The target was the toxin component of a toxin-antitoxin system from Actinomycetota.

Target sequence: MNVLGEVLVEPNALKHGLSPEEVRYAWDTPIACRQRNGQDDPPIWIAVGVLPDGRLAELVAFEDRQGRWRVFHAMTPPTKKFQRELRLNRR

Starting nanobody (VHH), numbered sequentially along the chain: QVQLVESGGGSVQAGGSLRLSCAASGYSISDFNMAWFRQAPGKGDERVAVIYSVFGSTNYADSVKGRFTISQDNAKNTVYLQMNSLKPEDTALYYCASTPPSGSVDDPDNWGQGTQVTVSS

Folding the sequences together gives this model.
Amino acid sequence: MNVLGEVLVEPNALKHGLSPEEVRYAWDTPIACRQRNGQDDPPIWIAVGVLPDGRLAELVAFEDRQGRWRVFHAMTPPTKKFQRELRLNRR
Amino acid sequence: QVQLVESGGGSVQAGGSLRLSCAASGYSISDFNMAWFRQAPGKGDERVAVIYSVFGSTNYADSVKGRFTISQDNAKNTVYLQMNSLKPEDTALYYCASTPPSGSVDDPDNWGQGTQVTVSS
């Protein structure tokens, strides 16, 4: 729900070549976002967002105890499996 | 690319304990979420335990909380399931599974072949 809170980019989110600024931009520019189904603790949120150059990125984050979003995975382009989960888990 | 091989299953009387092992190859388990699932005859798969690589935390099914413990040894690239206070209802084929951090732990990418646990009363 509250995907627009303070955003921290975890080091693991940078492994696939996106900068912290690109990750924040995409997180703030979602085309789809949902809480992952299941009993994750903490709850996990997944999204597809738009990068500054118009490409799509997949993003995964959780909200820490201080109410900050921590993005720990970011990659472009989104995988087909990720895109399916974002749509298929709506049922 | 990855392989998961379970061991440590067997027969035990109710109230007993077993420790399952899941040896991984082709990747480091510290980079993945690892889980144990079980399938009893005539039932679907149940996720019994997960250890999340990003959080360092664990989660358990209600049916096994307080009795089962998932752990890992990164030096041996091995995940364990310590099963205590076993009940006949725990009889199942137990599977190790792995999921990248981007994926759902309920839809793993890789599975082992399983190890049988049989609990007699």

All structures and binding outcomes described here are computational predictions, and none was measured.

## Variant 1

Y52->V and F55->Y in CDR2, with G103->Y in CDR3, were disfavored by the calculation. In the starting design, Y52 hydrogen-bonded to target D40, F55 lay against target P42, I44, F62 and F72, and the G103 backbone bonded to target R36. The variant could not be placed reliably, leaving the responsible edit unclear.

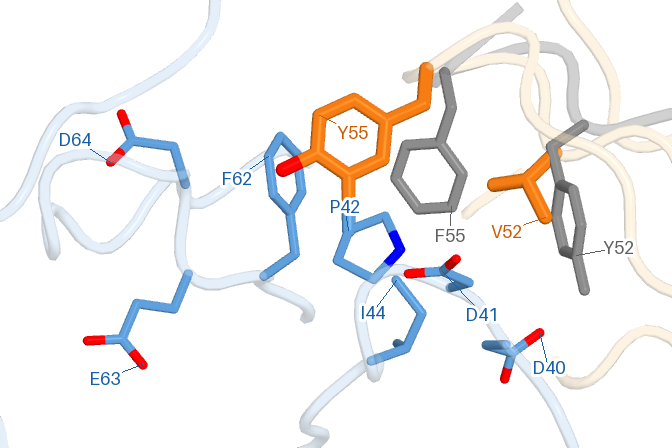
F55->Y and Y52->V near target D40, P42, I44 and F62, with old side chains gray, new ones orange and target residues blue. These views use one predicted model apiece and draw its polar contacts as dashes; the text counts only contacts that most of the models share.

## Variant 2

S104->N in CDR3 was strongly favored by the calculation. Serine had rested against target R36; asparagine kept that contact and also hydrogen-bonded to target E85, probably because its longer amide could reach the helix. Binder N59 exchanged its backbone partner, target Q39, for D41 and settled against D40. This became the best design so far.

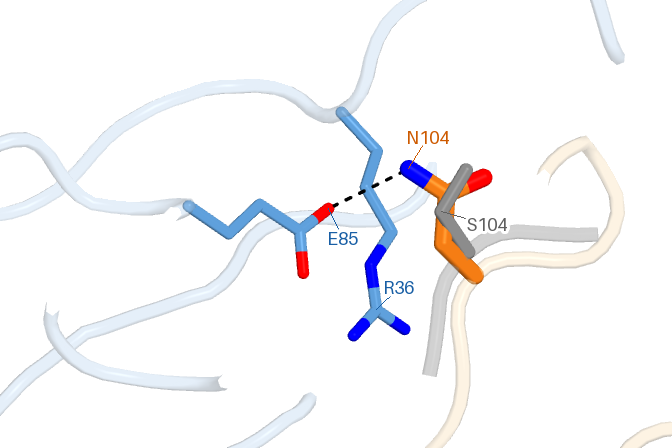
S104->N with target R36 and E85.

## Variant 3

The calculation disfavored V54->I in CDR2. Isoleucine retained valine's contact with target F72 and extended to N12, but binder N59 left target D40 and D41 and returned to Q39. In this setting, the rearrangement may have outweighed the added contact.

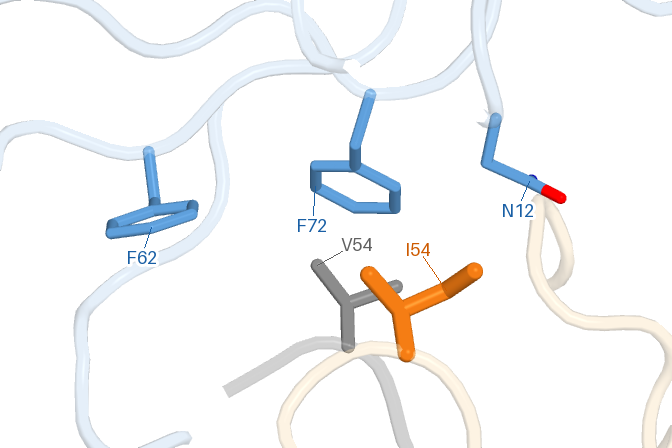
V54->I with target N12, F62 and F72.

## Variant 4

P101->L in CDR3 was strongly disfavored. Both residues contacted target F72, but the salt bridge from framework R47 to target D40 disappeared, as did the bond from binder N59 to target D41. Proline's rigid ring may have helped hold the binding geometry.

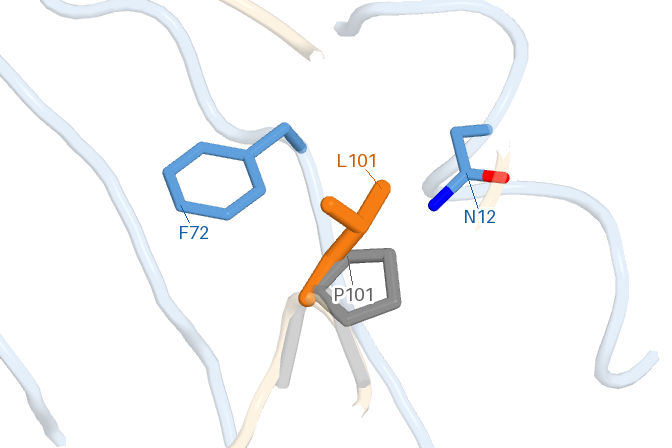
P101->L with target N12 and F72.

## Variant 5

Together, the CDR3 edits P101->D, S102->M and N104->D were disfavored. D101 traded target F72 for a hydrogen bond to N12 and a salt bridge with K15, while M102 added contact with target F82. However, D104 replaced the hydrogen bond to target E85 with a nearby like charge, a plausible cost. Binder N59 again reverted to target Q39.

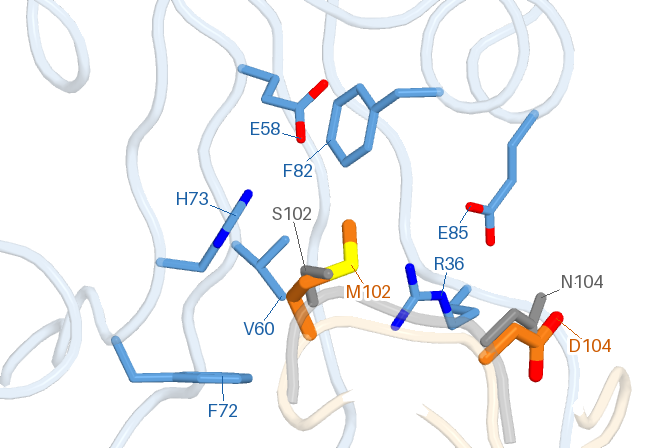
S102->M and N104->D with target R36, H73, F82 and E85.

## Variant 6

Pairing S53->P with V54->I in CDR2 was heavily disfavored by the calculation. Position 53 made no lasting target contact either way, and 54 stayed on target F72. Despite small gains elsewhere, binder R47, Y52 and N59 all lost interactions with target D40, possibly because proline reshaped CDR2.

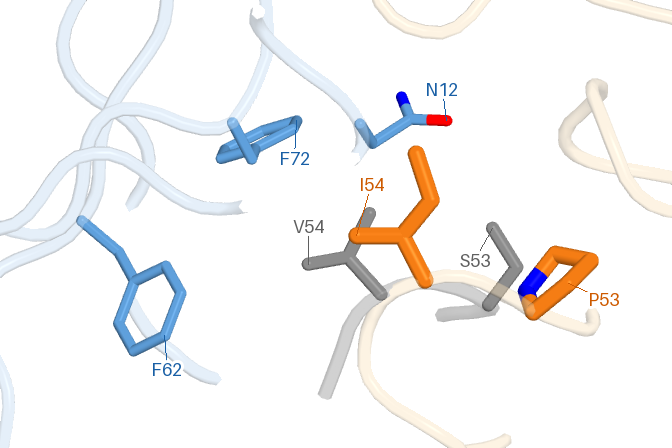
V54->I and S53->P near target N12, F62 and F72.

## Variant 7

V54->S with D107->G was strongly disfavored, and no dependable binding mode emerged. The edits removed a nonpolar contact with target F72 and a CDR3 salt bridge with target K81. Either loss could have mattered.

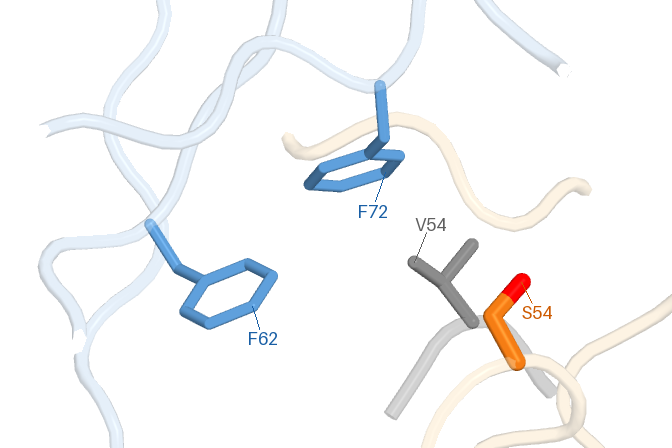
V54->S, overlaid on the earlier design's pose, with target F62 and F72.

## Variant 8

The calculation strongly disfavored S57->A in CDR2, leaving the binder's placement uncertain. Serine had only grazed target D41 and P42, so its contacts did not explain so large an effect.

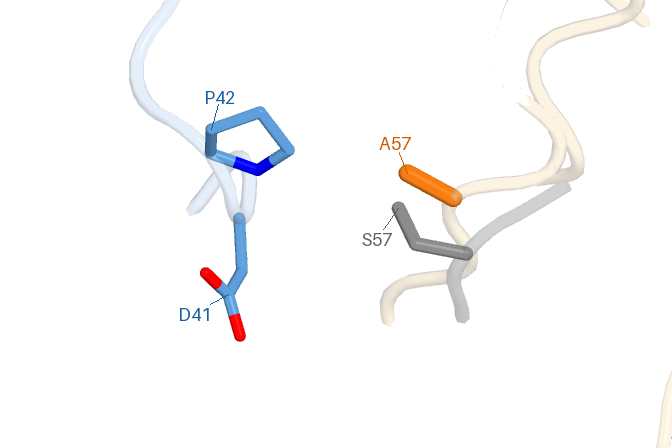
S57->A with target D41 and P42.

## Variant 9

G103->Y and D106->N in CDR3 were strongly disfavored and gave no reliable complex. D106 had only brushed target N37, whereas the G103 backbone bonded to target R36. A bulky ring might have disturbed that close approach, although the edits were not separated.

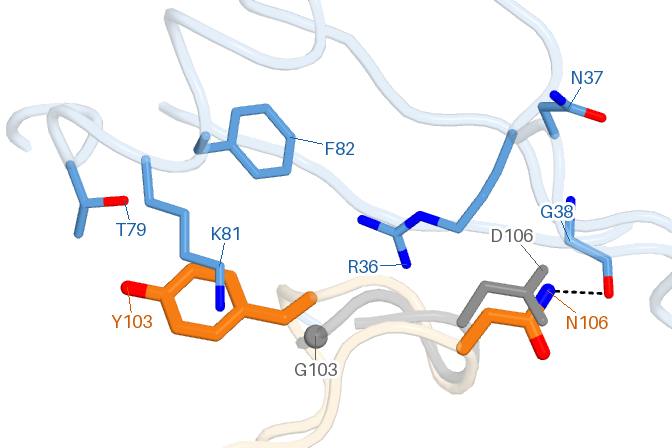
G103->Y and D106->N near target R36, N37, K81 and F82.

## Variant 10

F55->V in CDR2 with P100->E in CDR3 was favored by the calculation. Valine kept phenylalanine's contacts with target P42, I44 and F62 and also met F72, suggesting that this nonpolar patch did not require an aromatic partner. Position 100 had no persistent target contact before or after. Neither edit could be credited alone, and both entered the best design so far.

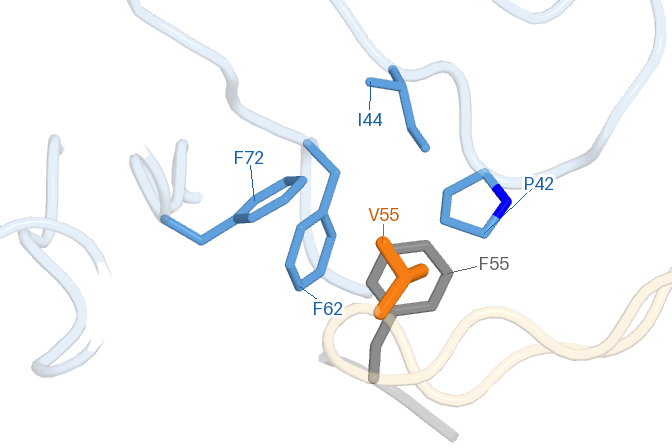
F55->V with target P42, I44, F62 and F72.

## Variant 11

The combination of S57->T, N104->Y and V105->Y was strongly disfavored. T57 engaged target D40, D41, P42 and I44 more closely than serine had, but Y104 lost target R36 and the hydrogen bond to E85, and Y105 no longer brushed D40. The binder shifted, with Y52 moving to target R36 and F72 and R47 also releasing D40. The new contacts apparently did not compensate.

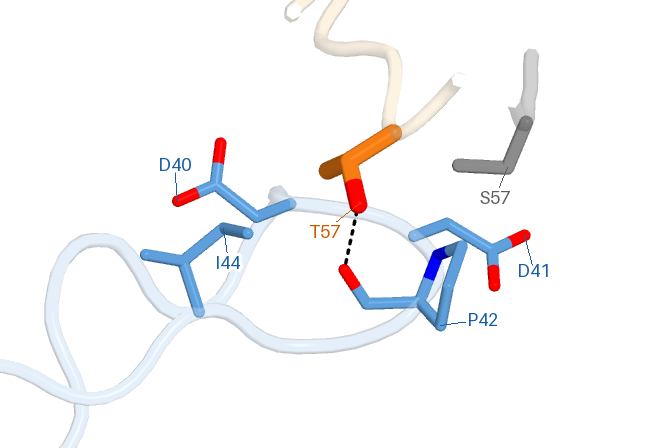
S57->T with target D40, D41, P42 and I44.

## Variant 12

The calculation favored V54->I, V55->P and S102->D together. I54 spread from target F72 onto N12 and F62, while P55 kept P42 and F62 but released I44 and F72. D102 preserved the backbone bond to target R36 and the contact with H73, though near the like-charged E58. Binder N104 and D106 gained hydrogen bonds to target N37.

Since V54->I alone had been disfavored, its effect probably depended on its neighbors, perhaps the smaller residue at 55. All three edits were carried into the best design so far.

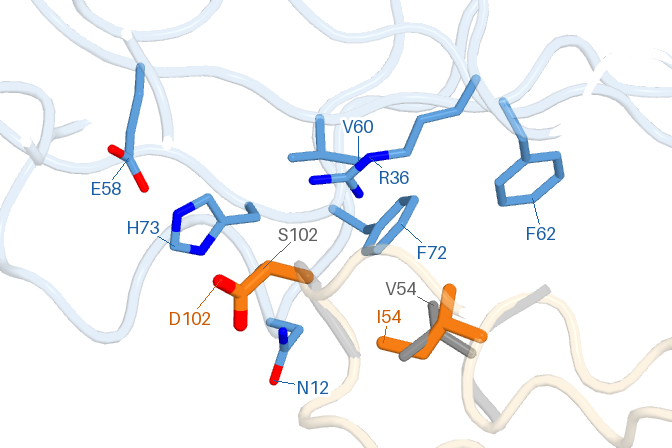
S102->D and V54->I with target N12, R36, E58, F62, F72 and H73.

## Variant 13

T58->L, P101->L and D102->S left the predicted outcome essentially unchanged and were not retained. L58, in CDR2, newly grazed target D41, and L101 touched target N12 and F72 as lightly as proline had. S102 kept target R36 and H73 without the like charge near E58, and binder Y52 gained a hydrogen bond to target N37.

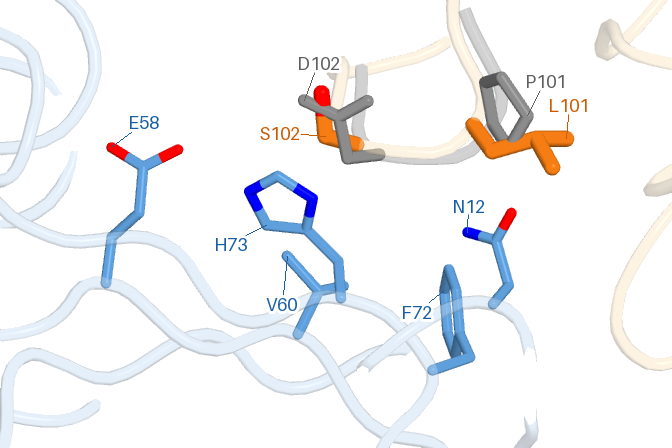
D102->S and P101->L with target N12, E58, F72 and H73.

## Variant 14

Y52->R, D102->S and V105->A were heavily disfavored. Arginine formed a salt bridge with target D40 but lacked tyrosine's packing against D40 and I44. A105 lost light contacts with target N37 and D40, and binder N104 lost its bond to N37. Because S102 kept its contacts and had been tolerated in variant 13, the other edits were likelier causes.

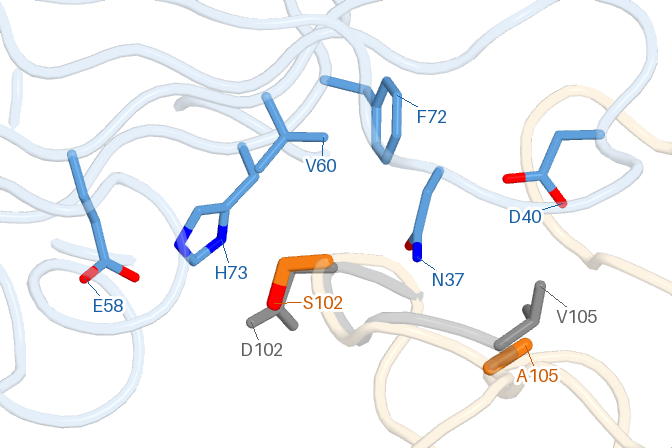
D102->S and V105->A near target N37, D40, E58 and H73.

## Variant 15

P101->L alone was disfavored by the calculation. Its faint contacts with target N12 and F72 matched proline's, but binder N104 and D106 both lost their hydrogen bonds to target N37. As in variant 4, the cost seemed indirect.

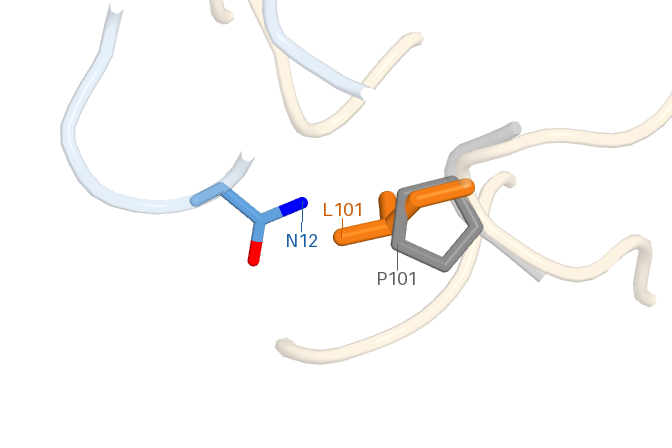
P101->L with target N12.

## Variant 16

N59->T, G103->F and D107->N were strongly disfavored, with no trustworthy placement on the target. Each altered an engaged position: N59 had bonded to the target D41 backbone, G103 to target R36, and D107 had paired with target K81. Their individual effects could not be distinguished.

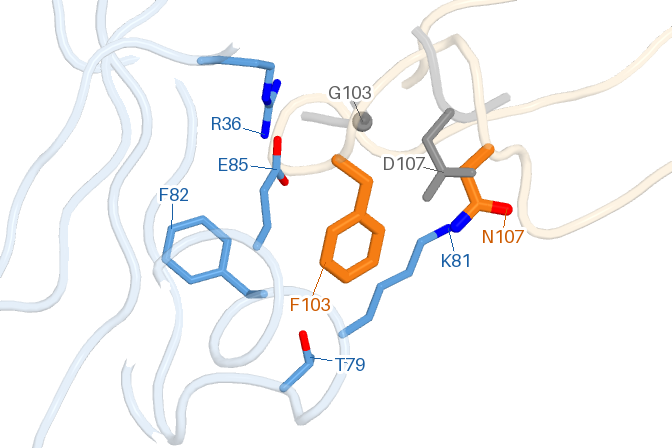
G103->F and D107->N near target R36, K81, F82 and E85.

## Variant 17

P101->L with D102->S was neither favored nor disfavored, and the best design so far stood. L101 still skimmed target N12 and F72, S102 held R36 and H73, and the bonds to target N37 survived. Comparison with variant 15 suggested that serine offset the cost of leucine, perhaps by relieving repulsion from target E58.

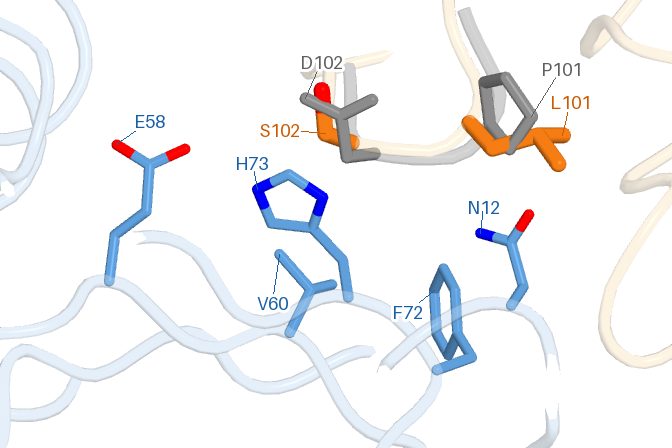
D102->S and P101->L with target N12, E58, F72 and H73.

## Variant 18

The calculation strongly disfavored N104->W, and the binding mode became uncertain. Asparagine had lain against target R36 and hydrogen-bonded to N37 and E85. The large indole probably could not reproduce that compact polar fit.

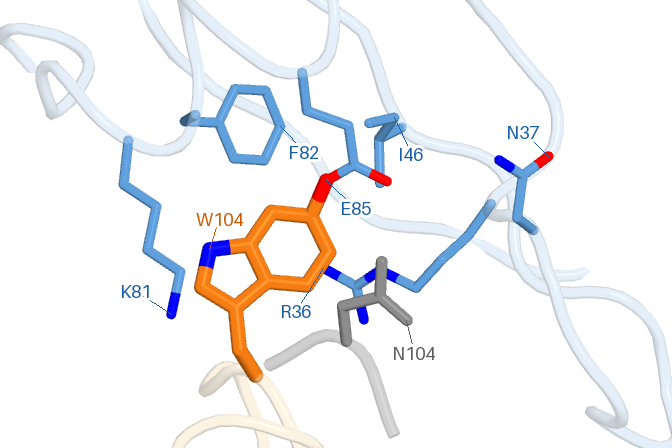
N104->W with target R36, N37, K81 and E85.

## Final design and target preferences

Variant 12 was the best overall and was strongly favored over the starting design, with a confidently predicted interface. It carried V54->I, F55->P, P100->E, S102->D and S104->N.

Final sequence: QVQLVESGGGSVQAGGSLRLSCAASGYSISDFNMAWFRQAPGKGDERVAVIYSIPGSTNYADSVKGRFTISQDNAKNTVYLQMNSLKPEDTALYYCASTEPDGNVDDPDNWGQGTQVTVSS

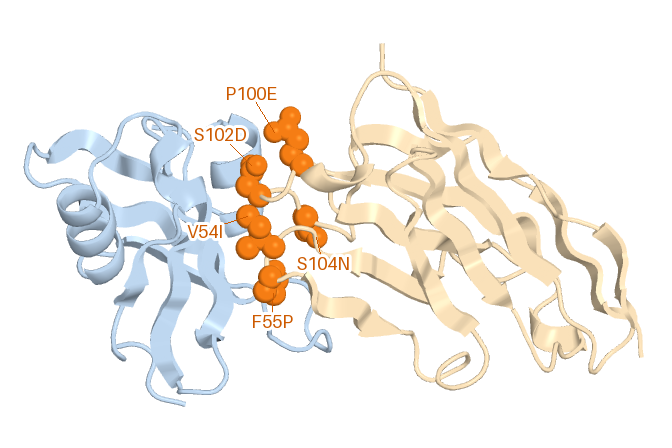
The final complex, with the target pale blue, the binder pale orange and side chains differing from the start as orange spheres.

The predictions favored a small neutral amide at binder position 104, between target R36, N37 and E85; this was the only gain traced to a single edit. They also favored compact nonpolar residues at 54 and 55 against the strand residues F62 and F72 and the loop residue P42. Target D40 was held by binder R47, Y52 and N59, target R36 by the backbone at 102 and 103, target N37 by N104 and D106, and target K81 by the acidic D107 and D109.

Binder S57 was best preserved, as was P101, although leucine there was tolerated alongside S102. The calculation argued against aromatic or acidic residues at 104, and against aromatics at 103 or replacing Y52 or D107, though most of these were tested only in combination. Added contacts generally did not help when interactions with the target loop from R36 to D41 were lost.